Successive edits to a minibinder against a putative pterin-4-alpha-carbinolamine dehydratase

The target is a putative pterin-4-alpha-carbinolamine dehydratase from Gammaproteobacteria.

Target sequence: MAKADPNATKLTNAELEALGSTLFDWAVDASGETPRLVRKFLFANFADALAFTNRVGDAAEAANHHPLISLTWGEAVVEWWSHSAGGVTRNDIQMARTTDTLYSST

Starting minibinder sequence: RVTIRSNGPLPPEVERRVRDLLEMPMGRIIQLARYVDENGNTRVALIRVRREEDDGEEDVDVRVYLAASAEAVLAAQ

Backbone model:
């Protein structure tokens, strides 16, 4: 019998609150059927924002796990969740941390 | 109607974050944030927003827990 990957399992609301309270600056949306992690990143111009989104895209491709990215002048909003799990998993928490690292390297 | 409860006066940085979260449409939000207190020390705020709608009126409950560190926040939970 195949065992479920615990890092790809939807977090309970209690687990999400506990793990979400270890992510700085991310808004943990726990309200809907599909909870998600949301953070807005600010930049001096469009080119810097676009470059950041390309780095997030590279990380998403490497992990084979993809966020929603909304890009406009000076701003990128990144949202992580797992469609197959119907919400936030430990993998999404890790991708949020990776996203933060990419931002601090910008 | 917005109700804000906190274990202390809200620092300006935390007030701004609360305002930003209140502009988000989600009904249940949790955010952890760092801020610098009046003595120059880095501290942590845990912000919880809960929205409820009843008969077309929206009630928003904001709870802020201010602590010395993320570890202190987790210990208080």
């Amino acid at each position: 019998m195949a065992k479920a990957d615990p890092n790809a399992t939807k977090l309970t609301n209690a687990e999400l609150e506990a793990l979400g309270s270890t992510l700085f600056d991310w808004a943990v949306d726990a309200s809907g059927e599909t909870p998600r992690l949301v953070r807005k990143f600010l930049f001096a111009n469009f080119a810097d924002a676009l470059a950041f989104t390309n780095r997030v895209g590279d990380a998403a491709e490497a992990a084979n796990h993809h966020p929603l990215i909304s890009l406009t002048w000076g701003e990128a909003v990144v949202e992580w969740w797992s469609h197959s799990a119907g919400g936030v998993t430990r993998n999404d928490i890790q991708m949020a941390r990776t996203t933060d690292t990419l931002y601090s390297s910008t | 109607r917005v109700t804000i409860r906190s274990n202390g006066p809200l620092p300006p940085e935390v007030e701004r974050r609360v305002r930003d979260l209140l502009e988000m449409p989600m009904g249940r939000i949790i955010q952890l944030a760092r801020y610098v207190d009046e003595n120059g020390n880095t501290r942590v705020a845990l912000i919880r927003v809960r929205r409820e709608e009843d008969d077309g009126e929206e009630d928003v409950d904001v709870r802020v827990y201010l602590a010395a560190s993320a570890e202190a926040v987790l210990a208080a939970q």

The structures and binding outcomes described here are all predictions, with no experimental measurement behind them.

The first variant makes the binder edits R17→Y, Q31→I and R48→H. R17, in the first helix, forms a salt bridge with target D25; Q31, in the second strand, hydrogen-bonds to that residue's backbone; and R48, in the third strand, pairs with target E17. The predicted call is far worse than the starting design. No reliable binding mode emerges, perhaps because these polar links are all removed at once.

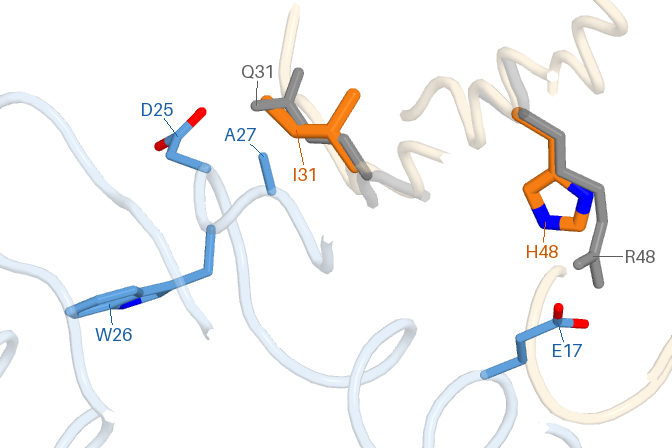
Q31→I and R48→H near target E17, D25, W26 and A27, with old side chains in gray, new ones in orange and target residues in blue. Dashes in these pictures mark polar contacts in a single prediction; the text counts only contacts that most of the models share.

L32→M and R48→F are also tried on the starting design. Binder L32 rests against target S21, T22 and F24 and pairs its backbone with target D25, while binder R48 bridges to target E17. The pair is predicted to bind more strongly and becomes the running best. M32 keeps all but the T22 contact, and F48 has no lasting partner. The salt bridge thus appears dispensable, although the contacts do not explain the gain.

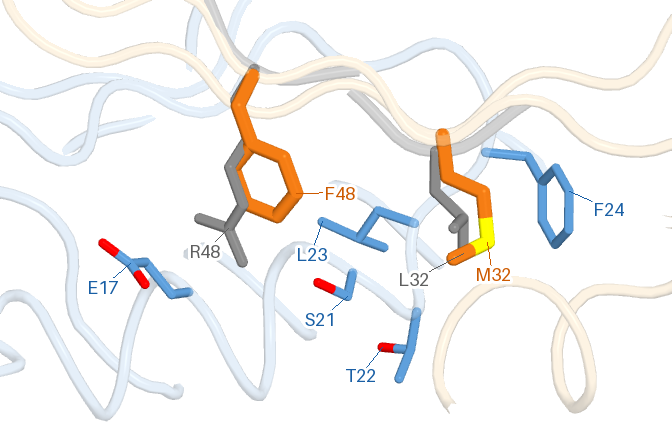
L32→M and R48→F beside target E17, S21, T22, L23 and F24.

Q31→V and R34→E alter the binder's second strand, where Q31 hydrogen-bonds to the backbone of target D25 and R34 lies against target F24. Relative to the running best, they are likely to be highly detrimental to binding. The complex cannot be modelled with confidence. Valine has no side-chain hydrogen bond to offer, and glutamate brings negative charge toward an already acidic stretch of the target.

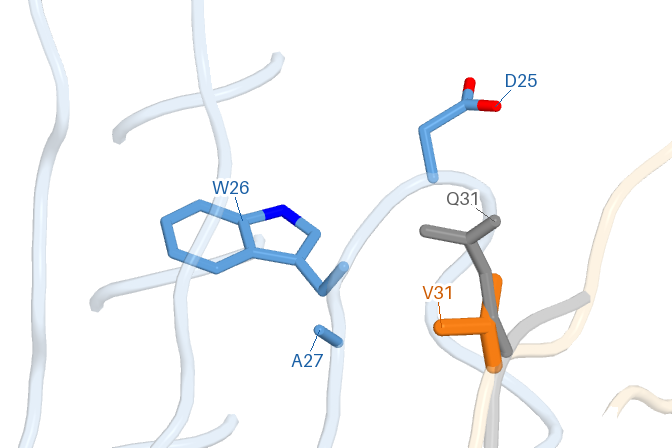
Q31→V beside target D25, W26 and A27.

The next variant combines R28→L, I30→V and L46→P. Binder R28 and I30 pair their backbones with target A30 and V28, respectively, while L46, in the third strand, makes no persistent contact. The prediction flags a large possible affinity loss, and no dependable pose is found. Proline lacks the amide hydrogen used in sheet pairing, so it may disrupt the binder's own fold.

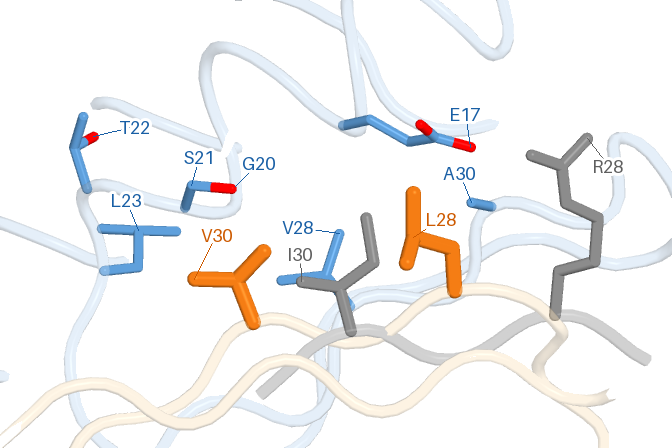
R28→L and I30→V laid onto the earlier pose, near target E17, S21, V28 and A30.

M26→K and L46→Y change a binder loop residue that leans on target D29, together with the unengaged L46. In the model they seem to hurt binding badly, leaving the binder's placement uncertain. Lysine might be expected to suit a neighbouring aspartate, but any such benefit fails to carry the pair.

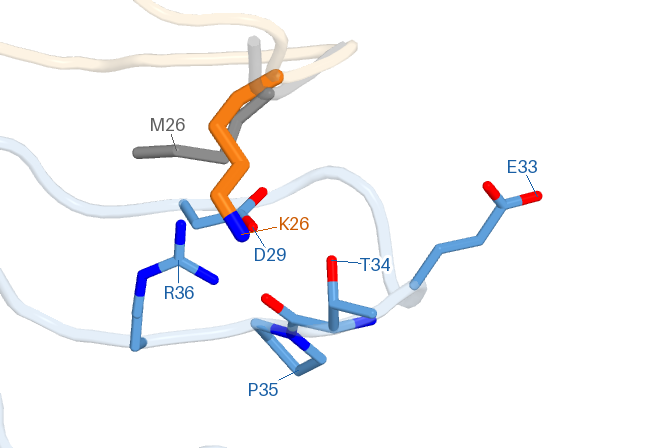
M26→K laid onto the earlier pose, near target D29, E33 and R36.

M26→Y and I30→V revisit the binder's loop contact with target D29 and its backbone pairing with target V28. The computed verdict is much worse. Y26 retains D29 and also reaches target V38, and V30 preserves the pairing, so the contacts give no clear reason for the decline.

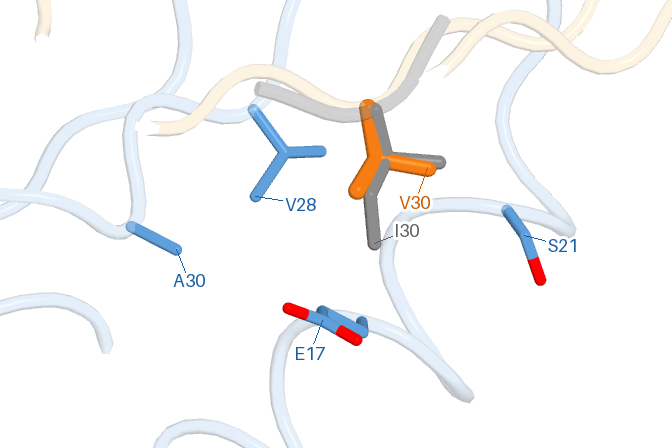
I30→V among target E17, S21, V28 and A30.

I30→Y and R34→Q act on the binder residues that pair with target V28 and cover target F24. Against the running best, predicted binding is far weaker. Y30 adds packing against target E17 and V28, Q34 still meets F24, and binder L74 reaches target A18. Added contact evidently need not mean a better interface, and the source of the loss is unclear.

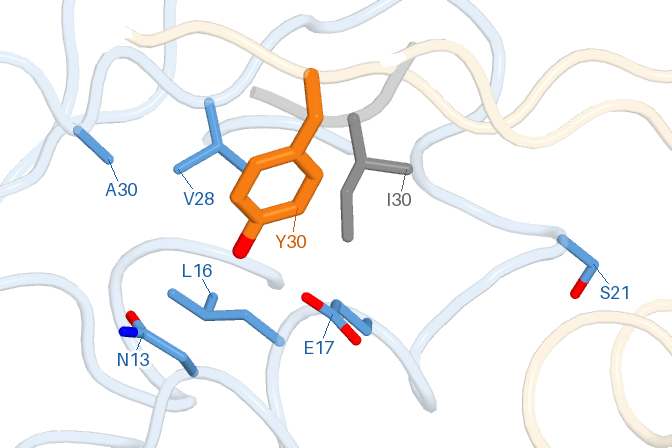
I30→Y near target L16, E17, S21 and V28.

I30→K and V44→I change the same backbone partner of target V28 and a third-strand binder residue touching target F24. They are likely to harm binding severely, and no credible complex results. A lysine beside the nonpolar V28 could be costly to bury, though the bulkier I44 may also contribute.

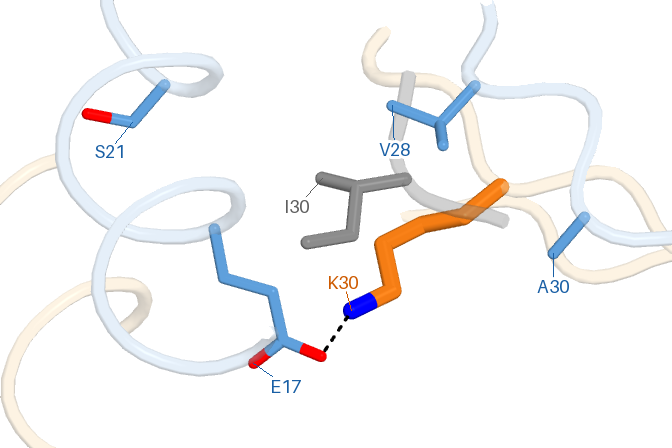
I30→K near target E17, S21, V28 and A30.

R28→N and I30→Y come next. Binder R28 lies along target A30 and S31, and binder I30 pairs with target V28. This variant is flagged for a possible loss of affinity. The binder shifts: N28 keeps its backbone pairing but no longer packs against A30, and Y30 meets target S21 and V28. New salt bridges, from binder D20 to target K40 and binder R34 to target D25, apparently do not compensate.

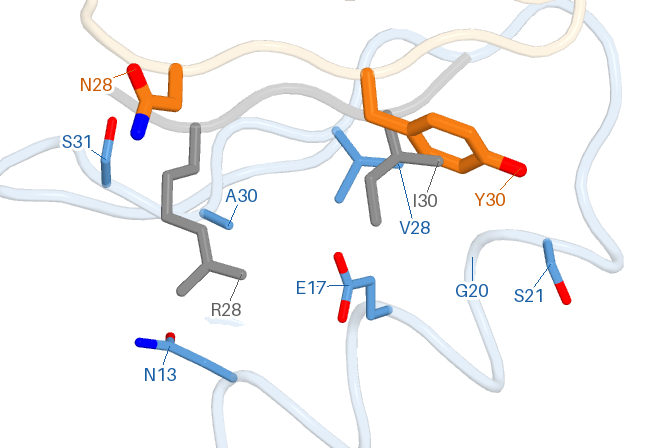
R28→N and I30→Y near target S21, V28, A30 and S31.

M32→W and R34→L replace binder residues that both touch target F24, with M32 also meeting target S21. The modelled effect on binding is strongly unfavourable, with no trustworthy pose. The large, rigid indole may not fit where a flexible methionine does, but the loss of the arginine could matter too.

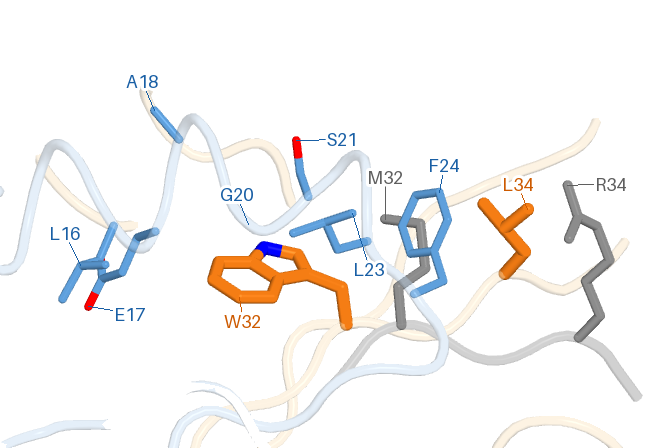
M32→W and R34→L near target G20, S21, L23 and F24.

M26→Q and R34→E exchange the binder residues resting on target D29 and F24. The prediction is again far worse, and the binding mode is unresolved. Both variants containing E34 fare badly, which is consistent with repulsion from target D25, although neither tests that edit alone.

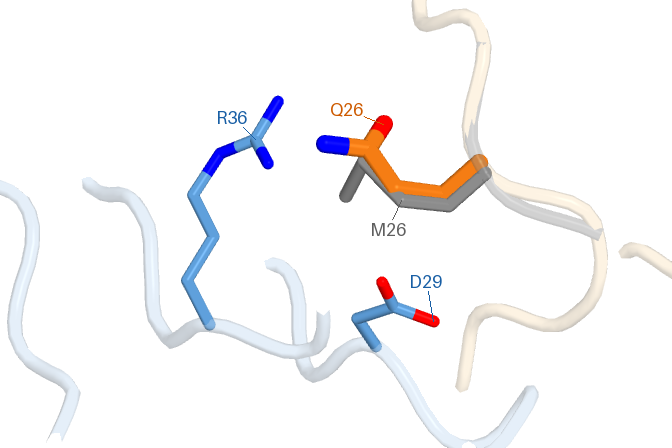
M26→Q laid onto the earlier pose, near target D29 and R36.

R28→Y and Q31→A alter the binder's second strand where R28 lies against target A30 and S31 and Q31 bonds to the backbone of target D25. Predicted binding is stronger, and the variant becomes the running best. Y28 keeps the arginine's contacts, while A31 now sits against target A27. The pose shifts, with binder R17 hydrogen-bonding to the backbones of target L23 and W26. A smaller residue at binder position 31 may allow this reseating, though the two edits cannot be separated.

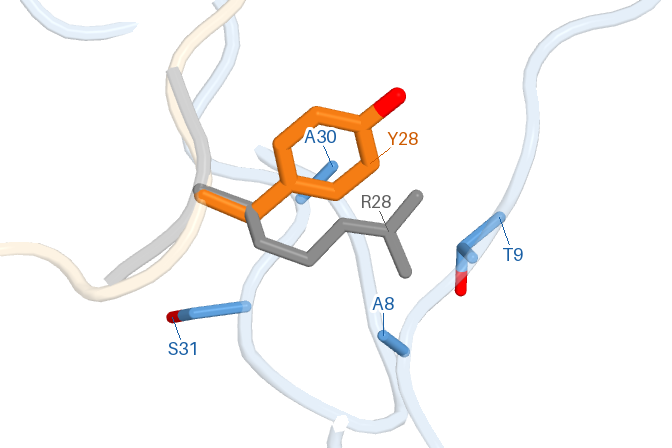
R28→Y near target A8, T9, A30 and S31, with the old binder laid onto the new pose.

I30→Y, A31→T and V73→L build on that design. Binder I30 now touches target L11 as well as pairing with target V28, A31 rests on target A27, and V73, in the second helix, grazes target L16. The edits are likely beneficial for binding and are carried forward as the running best. Y30 packs against target L11, L23 and V28, and T31 hydrogen-bonds to the backbones of target L23 and W26, while L73 finds no regular partner. Y30 also appeared in two losing variants, with different companion edits. It may pay off only once the ring can reach this hydrophobic patch, or the gain may owe more to the other edits.

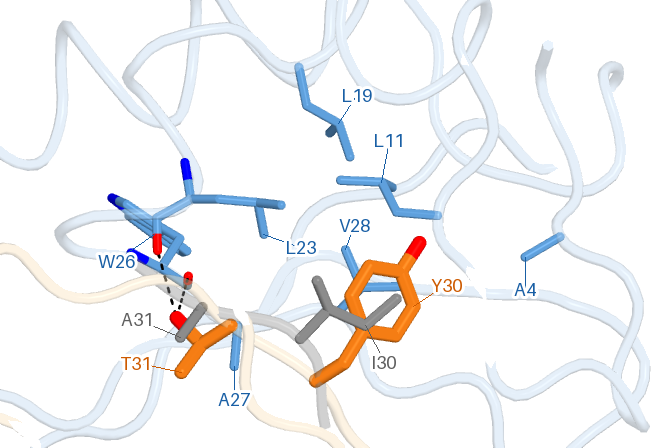
I30→Y and A31→T among target L11, L23, W26, A27 and V28.

Y28→G, I29→L and F48→L follow. In the running best, binder Y28 packs on target A30 and hydrogen-bonds to the backbone of target A8, I29 touches target A27, and F48 covers target T9 and K10. A large affinity loss is predicted. G28 retains backbone pairing but none of the ring's contacts, L29 meets target D29 instead, and L48 disengages. Removing both aromatic rings probably loosens the hold on the target's N-terminal loop.

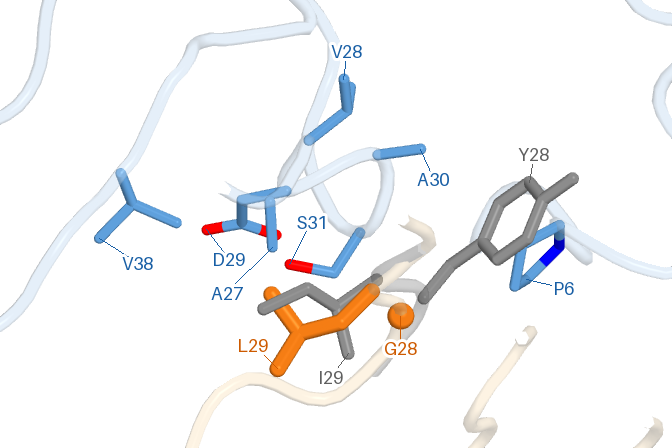
Y28→G and I29→L near target A27, D29, A30 and S31.

R17→S, I29→V and R50→M are tried together. Binder R17 only brushes target L23 through W26, I29 meets target A27, and R50, in the third strand, hydrogen-bonds to the backbones of target P6 and A8. In the model they seem to weaken binding greatly. S17 and M50 make no lasting contact, V29 lies on target V28 and D29, and the pose shifts, taking binder Y30 off target L11. Methionine cannot donate arginine's hydrogen bonds, which may release the N-terminal loop.

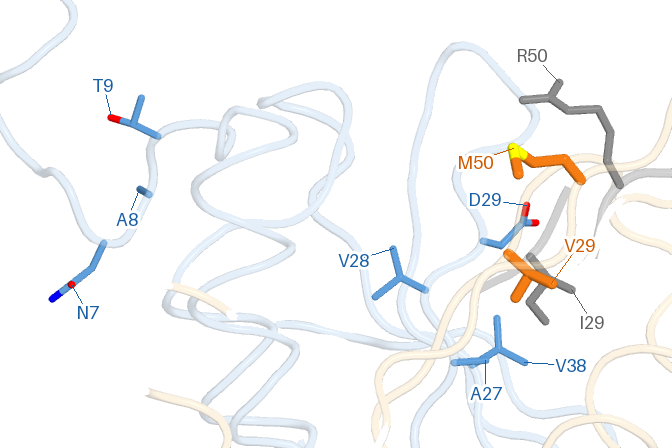
I29→V and R50→M near target N7, A8, V28 and D29.

R17→Y, I29→K and Q77→I change the lightly engaged R17, the binder's contact with target A27, and its terminal glutamine, which lies against target K10 and L11 and bonds to the L11 backbone. The predicted call is far worse, with no convincing pose. Putting a charge at a nonpolar contact and removing the terminal hydrogen bond are both plausible causes.

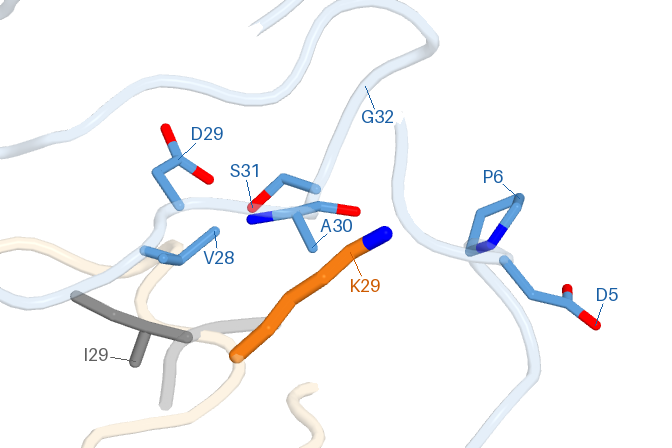
I29→K laid onto the earlier pose, near target V28, D29, A30 and S31.

M26→K, Y30→L and T31→Y alter the binder's contacts with target D29, with the L11, L23 and V28 patch, and with the L23 and W26 backbones, respectively. Computed binding is much weaker than for the running best. K26 scarcely reaches D29, L30 trades target L11 and L23 for E17, and Y31 hydrogen-bonds to target D25. The binder shifts and regains early contacts, including the salt bridge from its R17 to target D25. A bulky residue at 31 and a smaller one at 30 may together push it back toward its earlier seating.

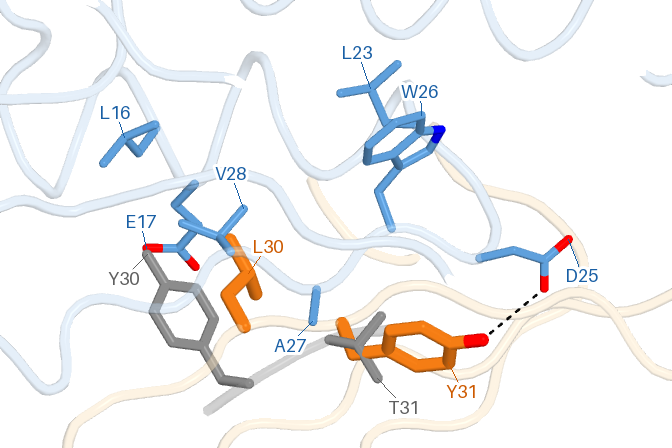
Y30→L and T31→Y near target E17, L23, D25, W26 and V28.

M32→L and V44→A affect binder residues that both touch target F24; M32 also packs against target L16 and L23 and pairs with the L23 backbone. The edits are likely detrimental to binding. L32 keeps its packing on L23 and F24 but loses L16 and the backbone bond, A44 falls out of contact, and binder L46 leaves target L11. The shorter side chains probably fill this hydrophobic surface less well.

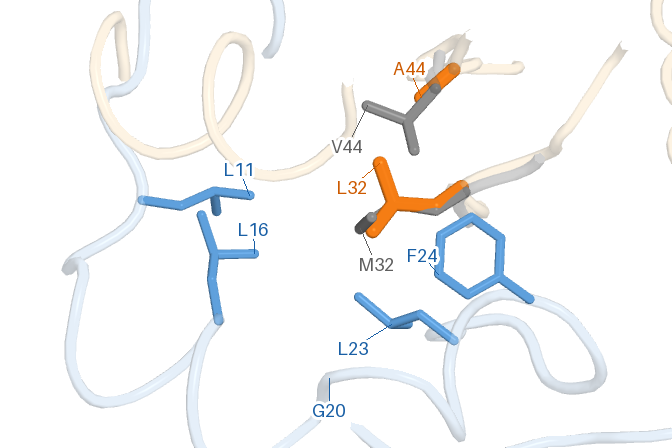
M32→L and V44→A near target L11, L16, L23 and F24.

Y28→F, M32→R and F48→R change the binder residues that bond to the backbone of target A8, cover target L16, L23 and F24, and rest on target T9 and K10. The prediction flags a large possible affinity loss. F28 lacks the hydroxyl that reached A8, R48 has no stable partner, and R32 turns to form a salt bridge with target E17. The pose shifts, and binder Y30 and L46 both lose target L11. The new ion pair seems a poor exchange for hydrophobic packing.

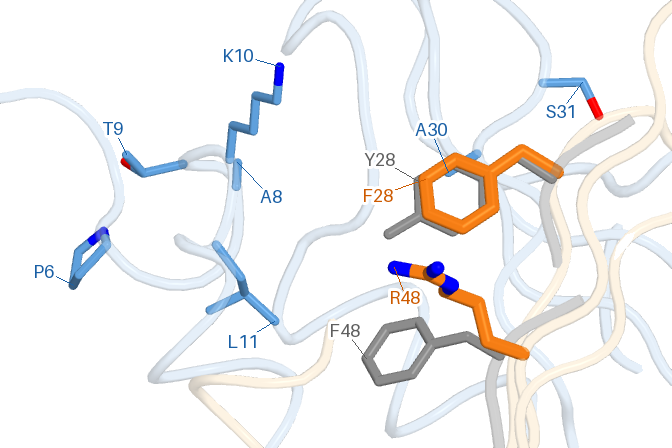
Y28→F and F48→R near target A8, T9, K10 and A30.

The best design overall is the variant that introduced I30→Y, A31→T and V73→L. Relative to the start it carries R28→Y, I30→Y, Q31→T, L32→M, R48→F and V73→L, and it is predicted to bind far better, with a confidently modelled interface.

Final minibinder sequence: RVTIRSNGPLPPEVERRVRDLLEMPMGYIYTMARYVDENGNTRVALIFVRREEDDGEEDVDVRVYLAASAEALLAAQ

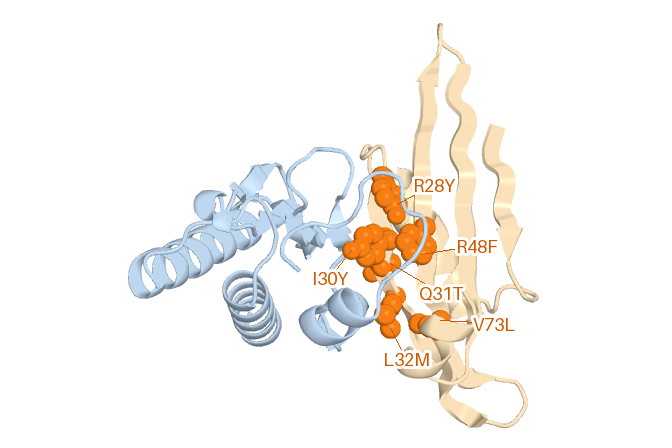
The final complex, with the target in pale blue, the binder in pale orange and side chains that differ from the start as orange spheres.

The predictions favour a binder whose second strand pairs with the target's backbone, from L23 to S31, and whose side chains cover the adjoining hydrophobic surface. On the binder, this means tyrosine at 28, reaching target A8 and A30; isoleucine at 29, against target A27; tyrosine at 30, provided it can reach target L11 and L23; a small residue at 31, with threonine able to bond to the target's backbone; and a long, flexible methionine at 32, spanning target L16, L23 and F24. Around this core, the favoured design keeps M26 on target D29 and R34 and V44 on target F24, while binder L46, F48, R50 and Q77 hold the target's N-terminal loop through packing and hydrogen bonds to its backbone.

Because every variant combines edits, these preferences are inferences about combinations. The predictions disfavour positive charge at binder positions 29, 30 and 32, glutamate at 34, proline in the third strand, bulky rings at 31 or 32, and the removal of side chains that hold the N-terminal loop. Salt bridges to target E17 or D25 do not appear worth gaining at the expense of hydrophobic packing.